Q: The target is an archaeal Mut7-C RNase domain-containing protein.

Target sequence: MAELKVQGSGGYVIADLTDEQAKKADLGVGKLFLAPIGKIETEKMLKHYCNNCETEFDNPPKIQLEESPNEEVADNLILIERGQYVCEKCSGVIGEYRKFQKKGEVGSARPSG

Starting minibinder: NSEEFRAMIKEVAAKAKTPEQAAIGASMVMHFMDKMEEAVEKAKSEKERERKRREILNLARIEMRKYIKRIENQ

Folding the sequences together gives this model.
């Protein structure tokens, strides 16, 4: 596991990622992204940076679960959960996580994203 | 929300060989959707708003194409 800077849509987090998580986050452009990892637990996030506050905080961001109805976003790909990592000061979005399932795997498969 | 992002999600999901590949690809496209929403909200003029739309859509297409190429080579 390594302490890595991981980009969100509105900031970044510094998180203690496994090698497997780092591989998922690496889209080949020299940066690591939150979106492909799925949910990172609070205890694995060490710091966050908020683009709105222009400040890095020495603690995890807050996690807000935003439940979505099981929505098909592409043929056989269902968005089952969506949540946000939010700034502790201004509640601005640092980044988002999403969990998906392929149709036919509802309720039985390990979340992959 | 745009039809273009939905089309990108459908394309990457269709090219994916595993559920994990589909989820990663969709997550990547949705990252750019989230960036566009913030950029458009913060834009100070319609001209800047349109520039940000085009810029972010172009980046999303580039990253989607790179990802599709990677999974085709696996």
């Amino acid at each position: 596991m390594a302490e890595l800077k991981v980009q969100g849509s509105g900031g970044y987090v510094i998180a203690d990622l496994t090698d497997e998580q780092a591989k998922k986050a690496d889209l080949g452009v020299g940066k690591l992204f939150l979106a492909p990892i799925g949910k990172i637990e609070t205890e694995k996030m060490l710091k966050h940076y908020c683009n709105n506050c222009e400040t890095e905080f020495d603690n995890p961001p807050k996690i807000q679960l935003e439940e979505s109805p099981n929505e098909e976003v592409a043929d056989n790909l269902i968005l089952i959960e969506r949540g946000q990592y939010v700034c502790e000061k201004c509640s601005g979005v640092i980044g988002e996580y999403r969990k998906f399932q392929k149709k036919g795997e509802v309720g039985s498969a390990r979340p992959s994203g | 929300n745009s039809e273009e992002f939905r089309a990108m999600i459908k394309e990457v999901a269709a090219k994916a060989k595993t559920p994990e590949q589909a989820a990663i690809g969709a997550s990547m496209v949705m990252h750019f959707m989230d960036k566009m929403e913030e950029a458009v909200e913060k834009a100070k003029s319609e001209k800047e708003r349109e520039r940000k739309r085009r810029e972010i859509l172009n980046l999303a297409r580039i990253e989607m194409r790179k990802y599709i190429k990677r999974i085709e080579n696996q």

A: All structures and binding outcomes here are predictions, with no experimental support.

Q: Is the P19Y+K66R variant expected to keep, gain or lose binding?

A: It is expected to gain a great deal, becoming the best design so far. P19, on binder helix 2, touches only target K102. Tyrosine adds target L77, F100 and Q101 and hydrogen-bonds to the backbone of the last two. Either residue at binder position 66 merely grazes target V29, so the ring probably explains the gain, though neither substitution is isolated.

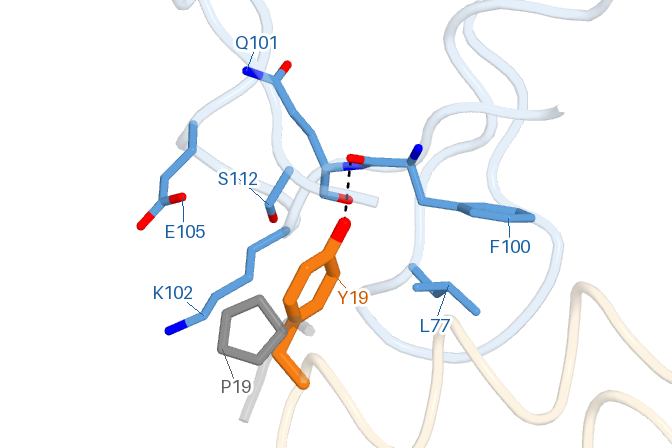
P19Y beside target L77, F100, Q101 and K102, with the old side chain gray, the new orange and target residues blue. In every panel, a dashed line is a polar contact in that particular model; the text counts only contacts that most of the models share.

Q: What's the verdict on E38R?

A: Favourable: predicted binding improves, and the substitution carries forward. The binder's glutamate has no stable partner, whereas arginine lies against target S9 and V93 and forms a salt bridge with E96. A long, positive side chain appears to suit this acidic spot.

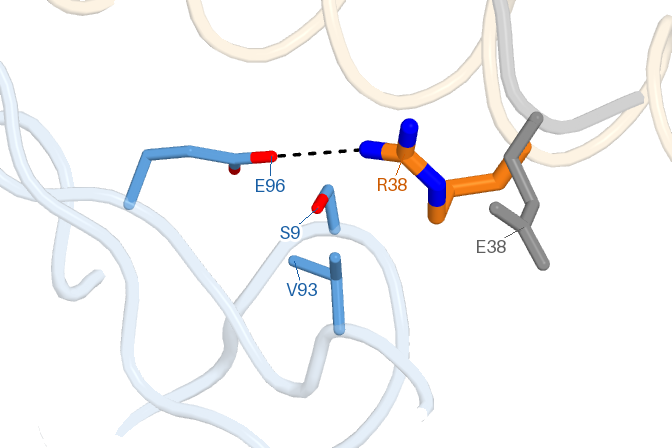
E38R with target S9, V93 and E96.

Q: Does Y19W+M30I+H31K gain or lose affinity against the best design so far?

A: It loses predicted affinity heavily. Binder Y19, M30 and H31 all make contacts beforehand, M30 with target V73, R98 and F100, and H31 with target G8, F33 and A35. The variant cannot be placed reliably, so its contacts cannot explain the loss.

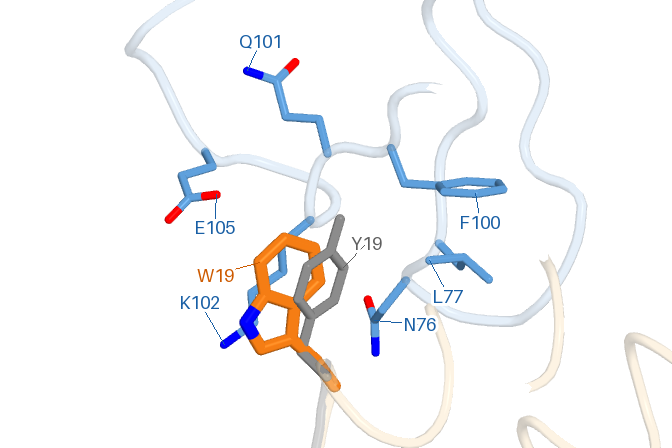
Y19W, overlaid on the earlier design's pose, near target L77, F100 and K102.

Q: Should D34T+R70K bind worse than the best design so far?

A: Yes, it is predicted to be far worse. Threonine still touches target E96 but loses aspartate's salt bridge to target R98. Binder K70 retains the hydrogen bond to target D26's backbone, making the missing bridge the likelier cause.

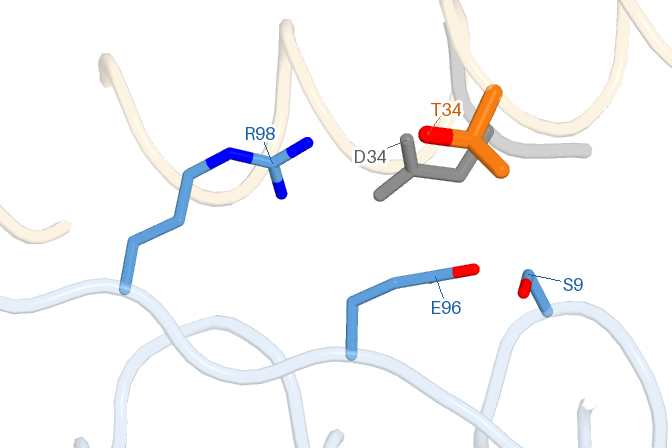
D34T with target S9, E96 and R98.

Q: Is Y19P+D34E+I62A favourable or unfavourable for binding?

A: Strongly unfavourable, as modelled. Proline gives up tyrosine's hydrogen bonds and keeps only target K102. Binder E34 still pairs with target R98, and binder position 62 has no lasting contact either way. Losing the ring plausibly matters most.

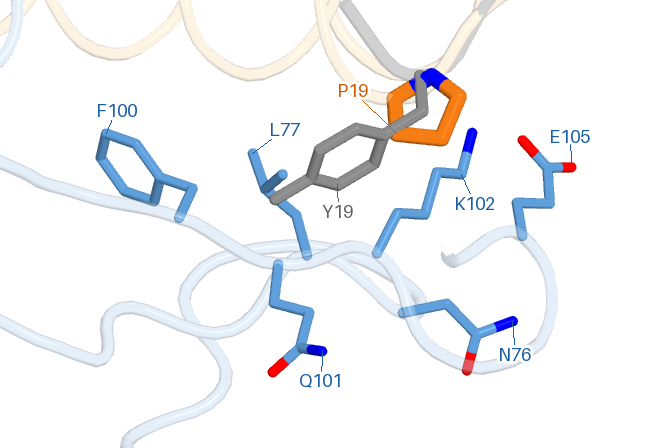
Y19P with target L77, F100, Q101 and K102.

Q: Does A23V+H31L undermine what the best design so far does well?

A: Yes, predicted binding falls sharply. Valine touches target F100 as alanine does, while leucine keeps target F33 but loses histidine's contacts with G8 and A35. Crowding by the branched valine or poorer coverage by leucine could be responsible.

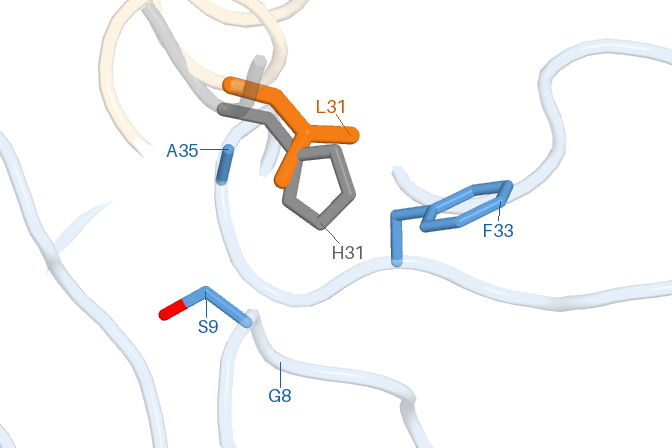
H31L with target G8, S9, F33 and A35.

Q: Is S27Y+M30Y expected to keep, gain or lose binding?

A: A large loss is expected. Binder Y27 touches more residues than serine, trading a backbone hydrogen bond with target A35 for one with R98. Binder Y30 loses target V73, and helix 3 loses its hydrogen bonds to target D26 and G28. Two bulky rings may keep the binder from seating closely.

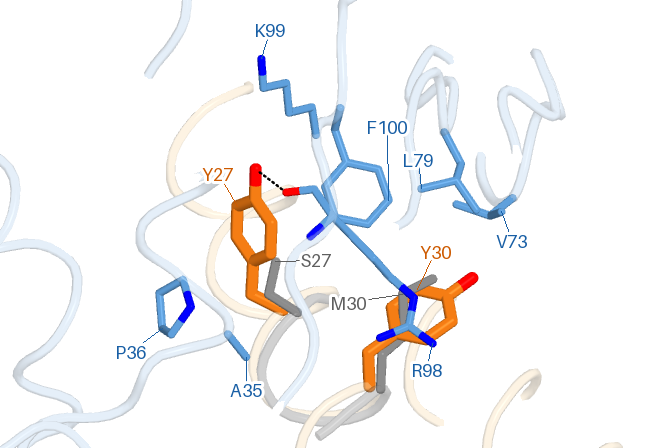
S27Y+M30Y with target A35, P36, V73, R98 and F100.

Q: What's the verdict on D34Q?

A: Unfavourable, with much weaker predicted binding. Glutamine removes the binder's negative charge beside target E96, but also its salt bridge to target R98. This lone substitution suggests that the attraction outweighs the neighbouring repulsion.

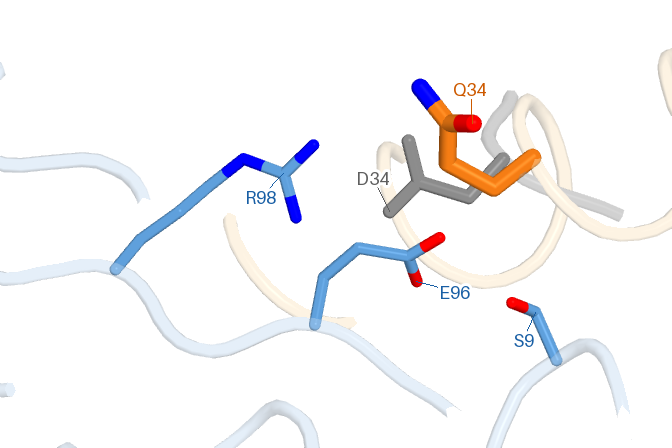
D34Q with target S9, E96 and R98.

Q: Does E37K gain or lose affinity?

A: Neither; computed affinity is about the same, and the substitution is not kept. Neither side chain steadily contacts the target, which probably explains why reversing the charge is tolerated.

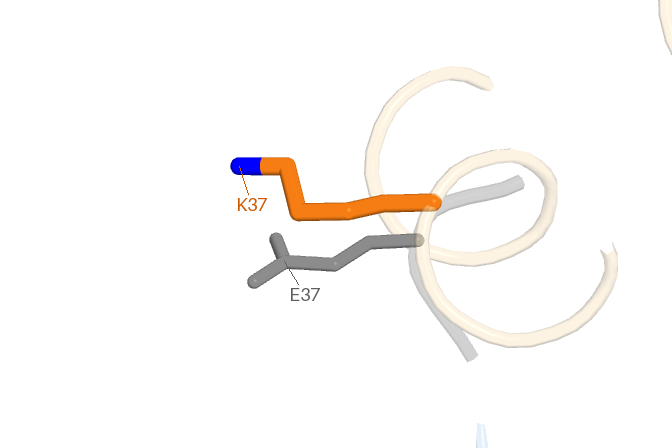
E37K, with no target residue near enough to draw.

Q: Should K10I+S27I+M30E bind worse than the best design so far?

A: Yes, far worse in the prediction. Beforehand, binder K10 touches target A74, binder S27 hydrogen-bonds to target A35, and binder M30 covers a largely hydrophobic patch. No trustworthy arrangement emerges for the variant, so blaming bulk at 27 or charge at 30 is conjecture.

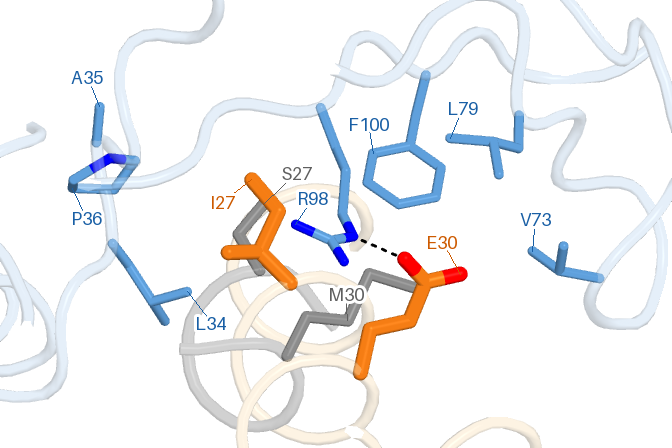
S27I+M30E with target A35, P36, V73, R98 and F100.

Q: Is Y19F+E63N+K69E favourable or unfavourable?

A: It is predicted to be favourable and becomes the best design so far. Phenylalanine loses tyrosine's hydrogen bonds but keeps its packing and adds target S112, suggesting that the ring matters more than the hydroxyl. On binder helix 3, position 63 still only brushes target V29 and position 69 has no stable partner. No single substitution can take the credit.

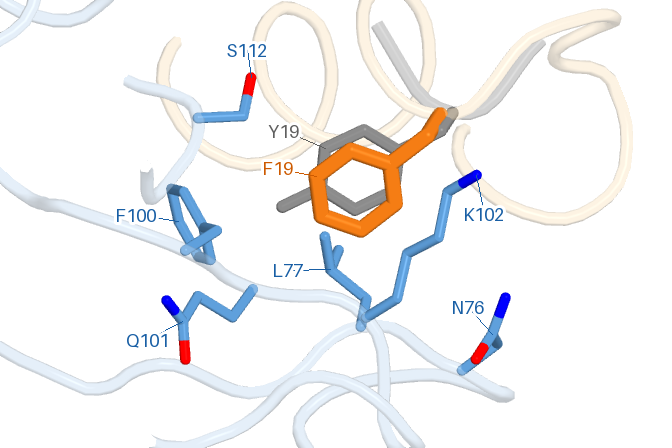
Y19F with target L77, F100, Q101, K102 and S112.

Q: Does I9M+F19P+D34E undermine the best design so far?

A: Yes, severely, according to the prediction. Methionine loses isoleucine's contact with target V73, and proline retains only target L77 among the ring's partners. Binder D34 bridges both target R82 and R98 in the best design so far, while glutamate holds only R98. Binder M30 also loses target V73 and F100, so the damage may be shared.

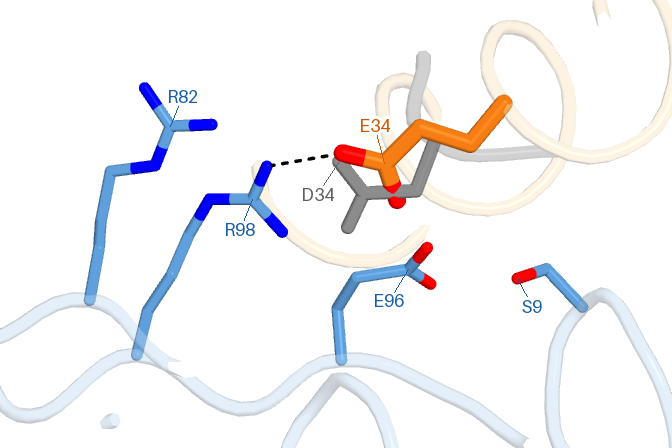
D34E with target R82, E96 and R98.

Q: Is M30E alone expected to keep, gain or lose binding?

A: It is expected to lose binding. Glutamate gains a salt bridge with target R98 but gives up methionine's packing against target V73 and F100. Covering those hydrophobic side chains seems worth more than another charge pair.

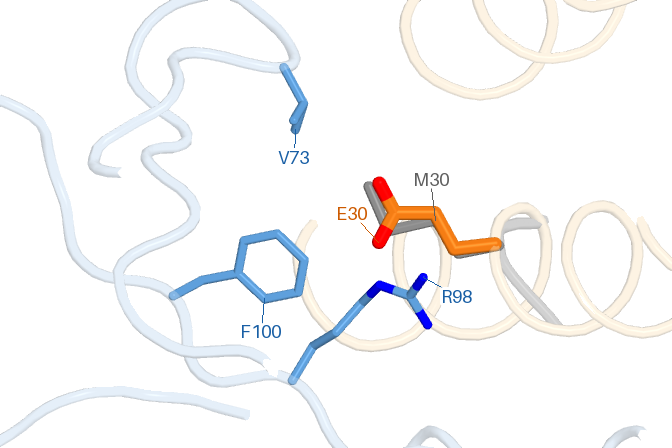
M30E with target V73, R98 and F100.

Q: What's the verdict on F19L+E20T?

A: Unfavourable, with weaker modelled binding. Leucine keeps target L77, K102 and S112 but misses F100 and Q101. Threonine removes the repulsion between binder E20 and the target's own E20, but sacrifices the salt bridge to target K24. Either loss could contribute.

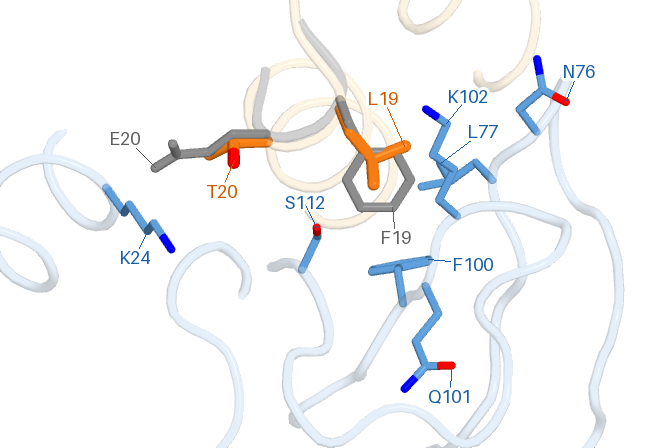
F19L+E20T with target K24, L77, F100, Q101 and K102.

Q: Does H31F gain or lose affinity?

A: Neither; predicted affinity is roughly conserved, and histidine stays. Phenylalanine keeps the contacts with target G8 and F33 and adds A35 without evident benefit. A flat ring, polar or not, appears to suit this site.

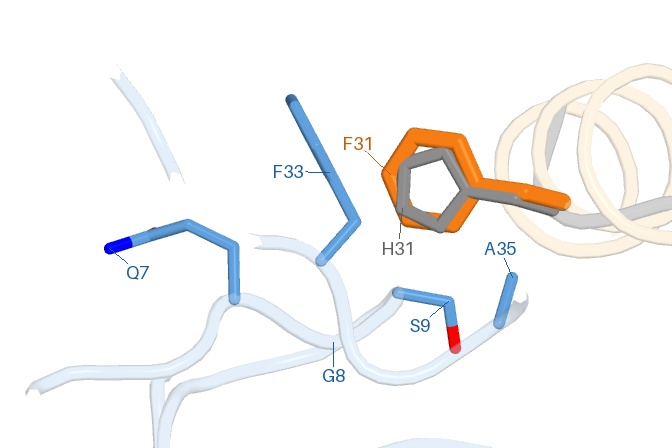
H31F with target G8, F33 and A35.

Q: Should E37K, now on the design carrying F19, bind worse?

A: No, it is predicted to bind about the same, and is again left out. Binder E37 only skims target R82, and lysine finds no steady partner. Binder E20's salt bridge to target K24 also disappears, hinting that this pair is dispensable.

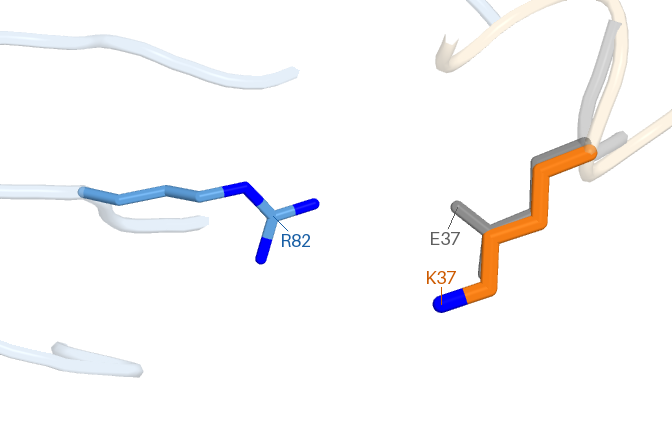
E37K with target R82.

Q: Is D34E+R38K favourable or unfavourable?

A: Unfavourable in the prediction, although both charges are preserved. Glutamate keeps the bridge to target R98 but loses R82. Lysine keeps arginine's packing against target S9, G10 and V93 but loses the bridge to E96. Side-chain length and shape seem to count alongside charge.

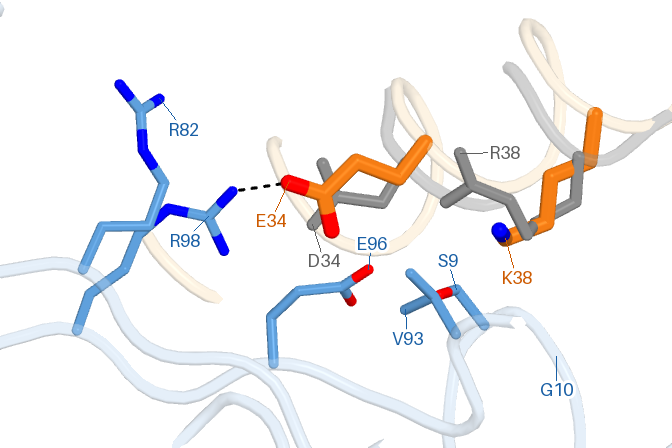
D34E+R38K with target S9, R82, V93, E96 and R98.

Q: Does M30E+R38Y undermine the best design so far?

A: Yes, computed binding weakens. Glutamate again exchanges target V73 and F100 for a bridge to R98. Tyrosine leaves target S9, V93 and E96, touching G10 and N51 and hydrogen-bonding to N52's backbone. M30E is unfavourable alone, so tyrosine's share is unclear.

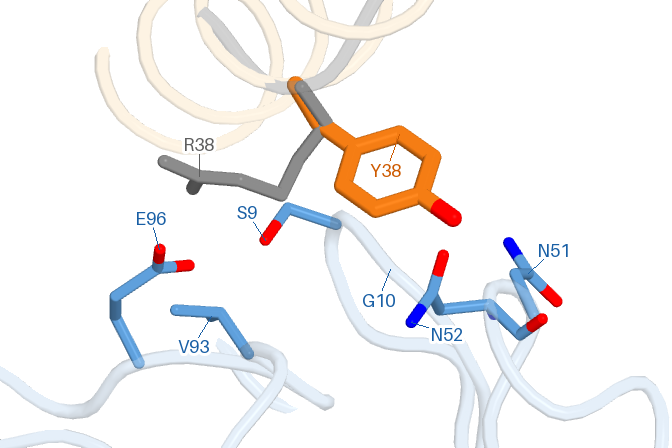
R38Y with target G10, N51, N52 and E96.

Q: Which design is best overall?

A: The one carrying P19F+E38R+E63N+K66R+K69E, which is predicted to bind far better than the start.

Its sequence: NSEEFRAMIKEVAAKAKTFEQAAIGASMVMHFMDKMERAVEKAKSEKERERKRREILNLARINMRRYIERIENQ

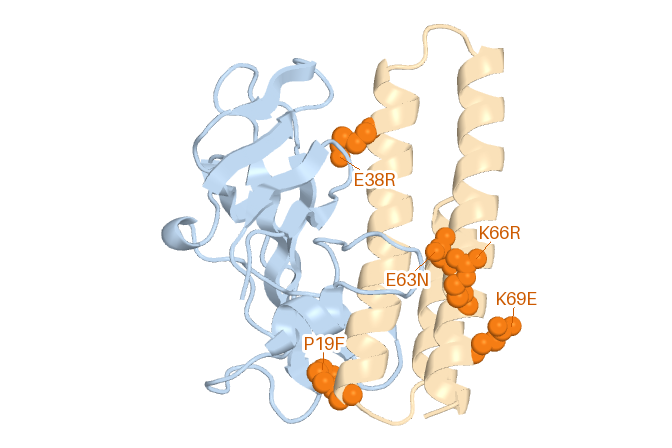
The whole final complex, with the target pale blue, the binder pale orange and side chains that differ from the start as orange spheres.

Q: What does this target want from a binder?

A: The predictions favour an interface carried by binder helix 2. Position 19 suits phenylalanine or tyrosine against target L77 and F100 to K102. Binder position 30 suits a flexible hydrophobic methionine over target V73 and F100, and position 31 a histidine or phenylalanine ring against target G8 and F33. Binder D34 supplies a short acid for target R82 and R98, and binder R38 a long base for target E96.

They disfavour proline at binder position 19, glutamate at 30 and neutral replacements at 34, and even swaps that preserve charge can cost salt bridges. Small residues look safest at binder positions 23 and 27, though that evidence comes only from combined substitutions.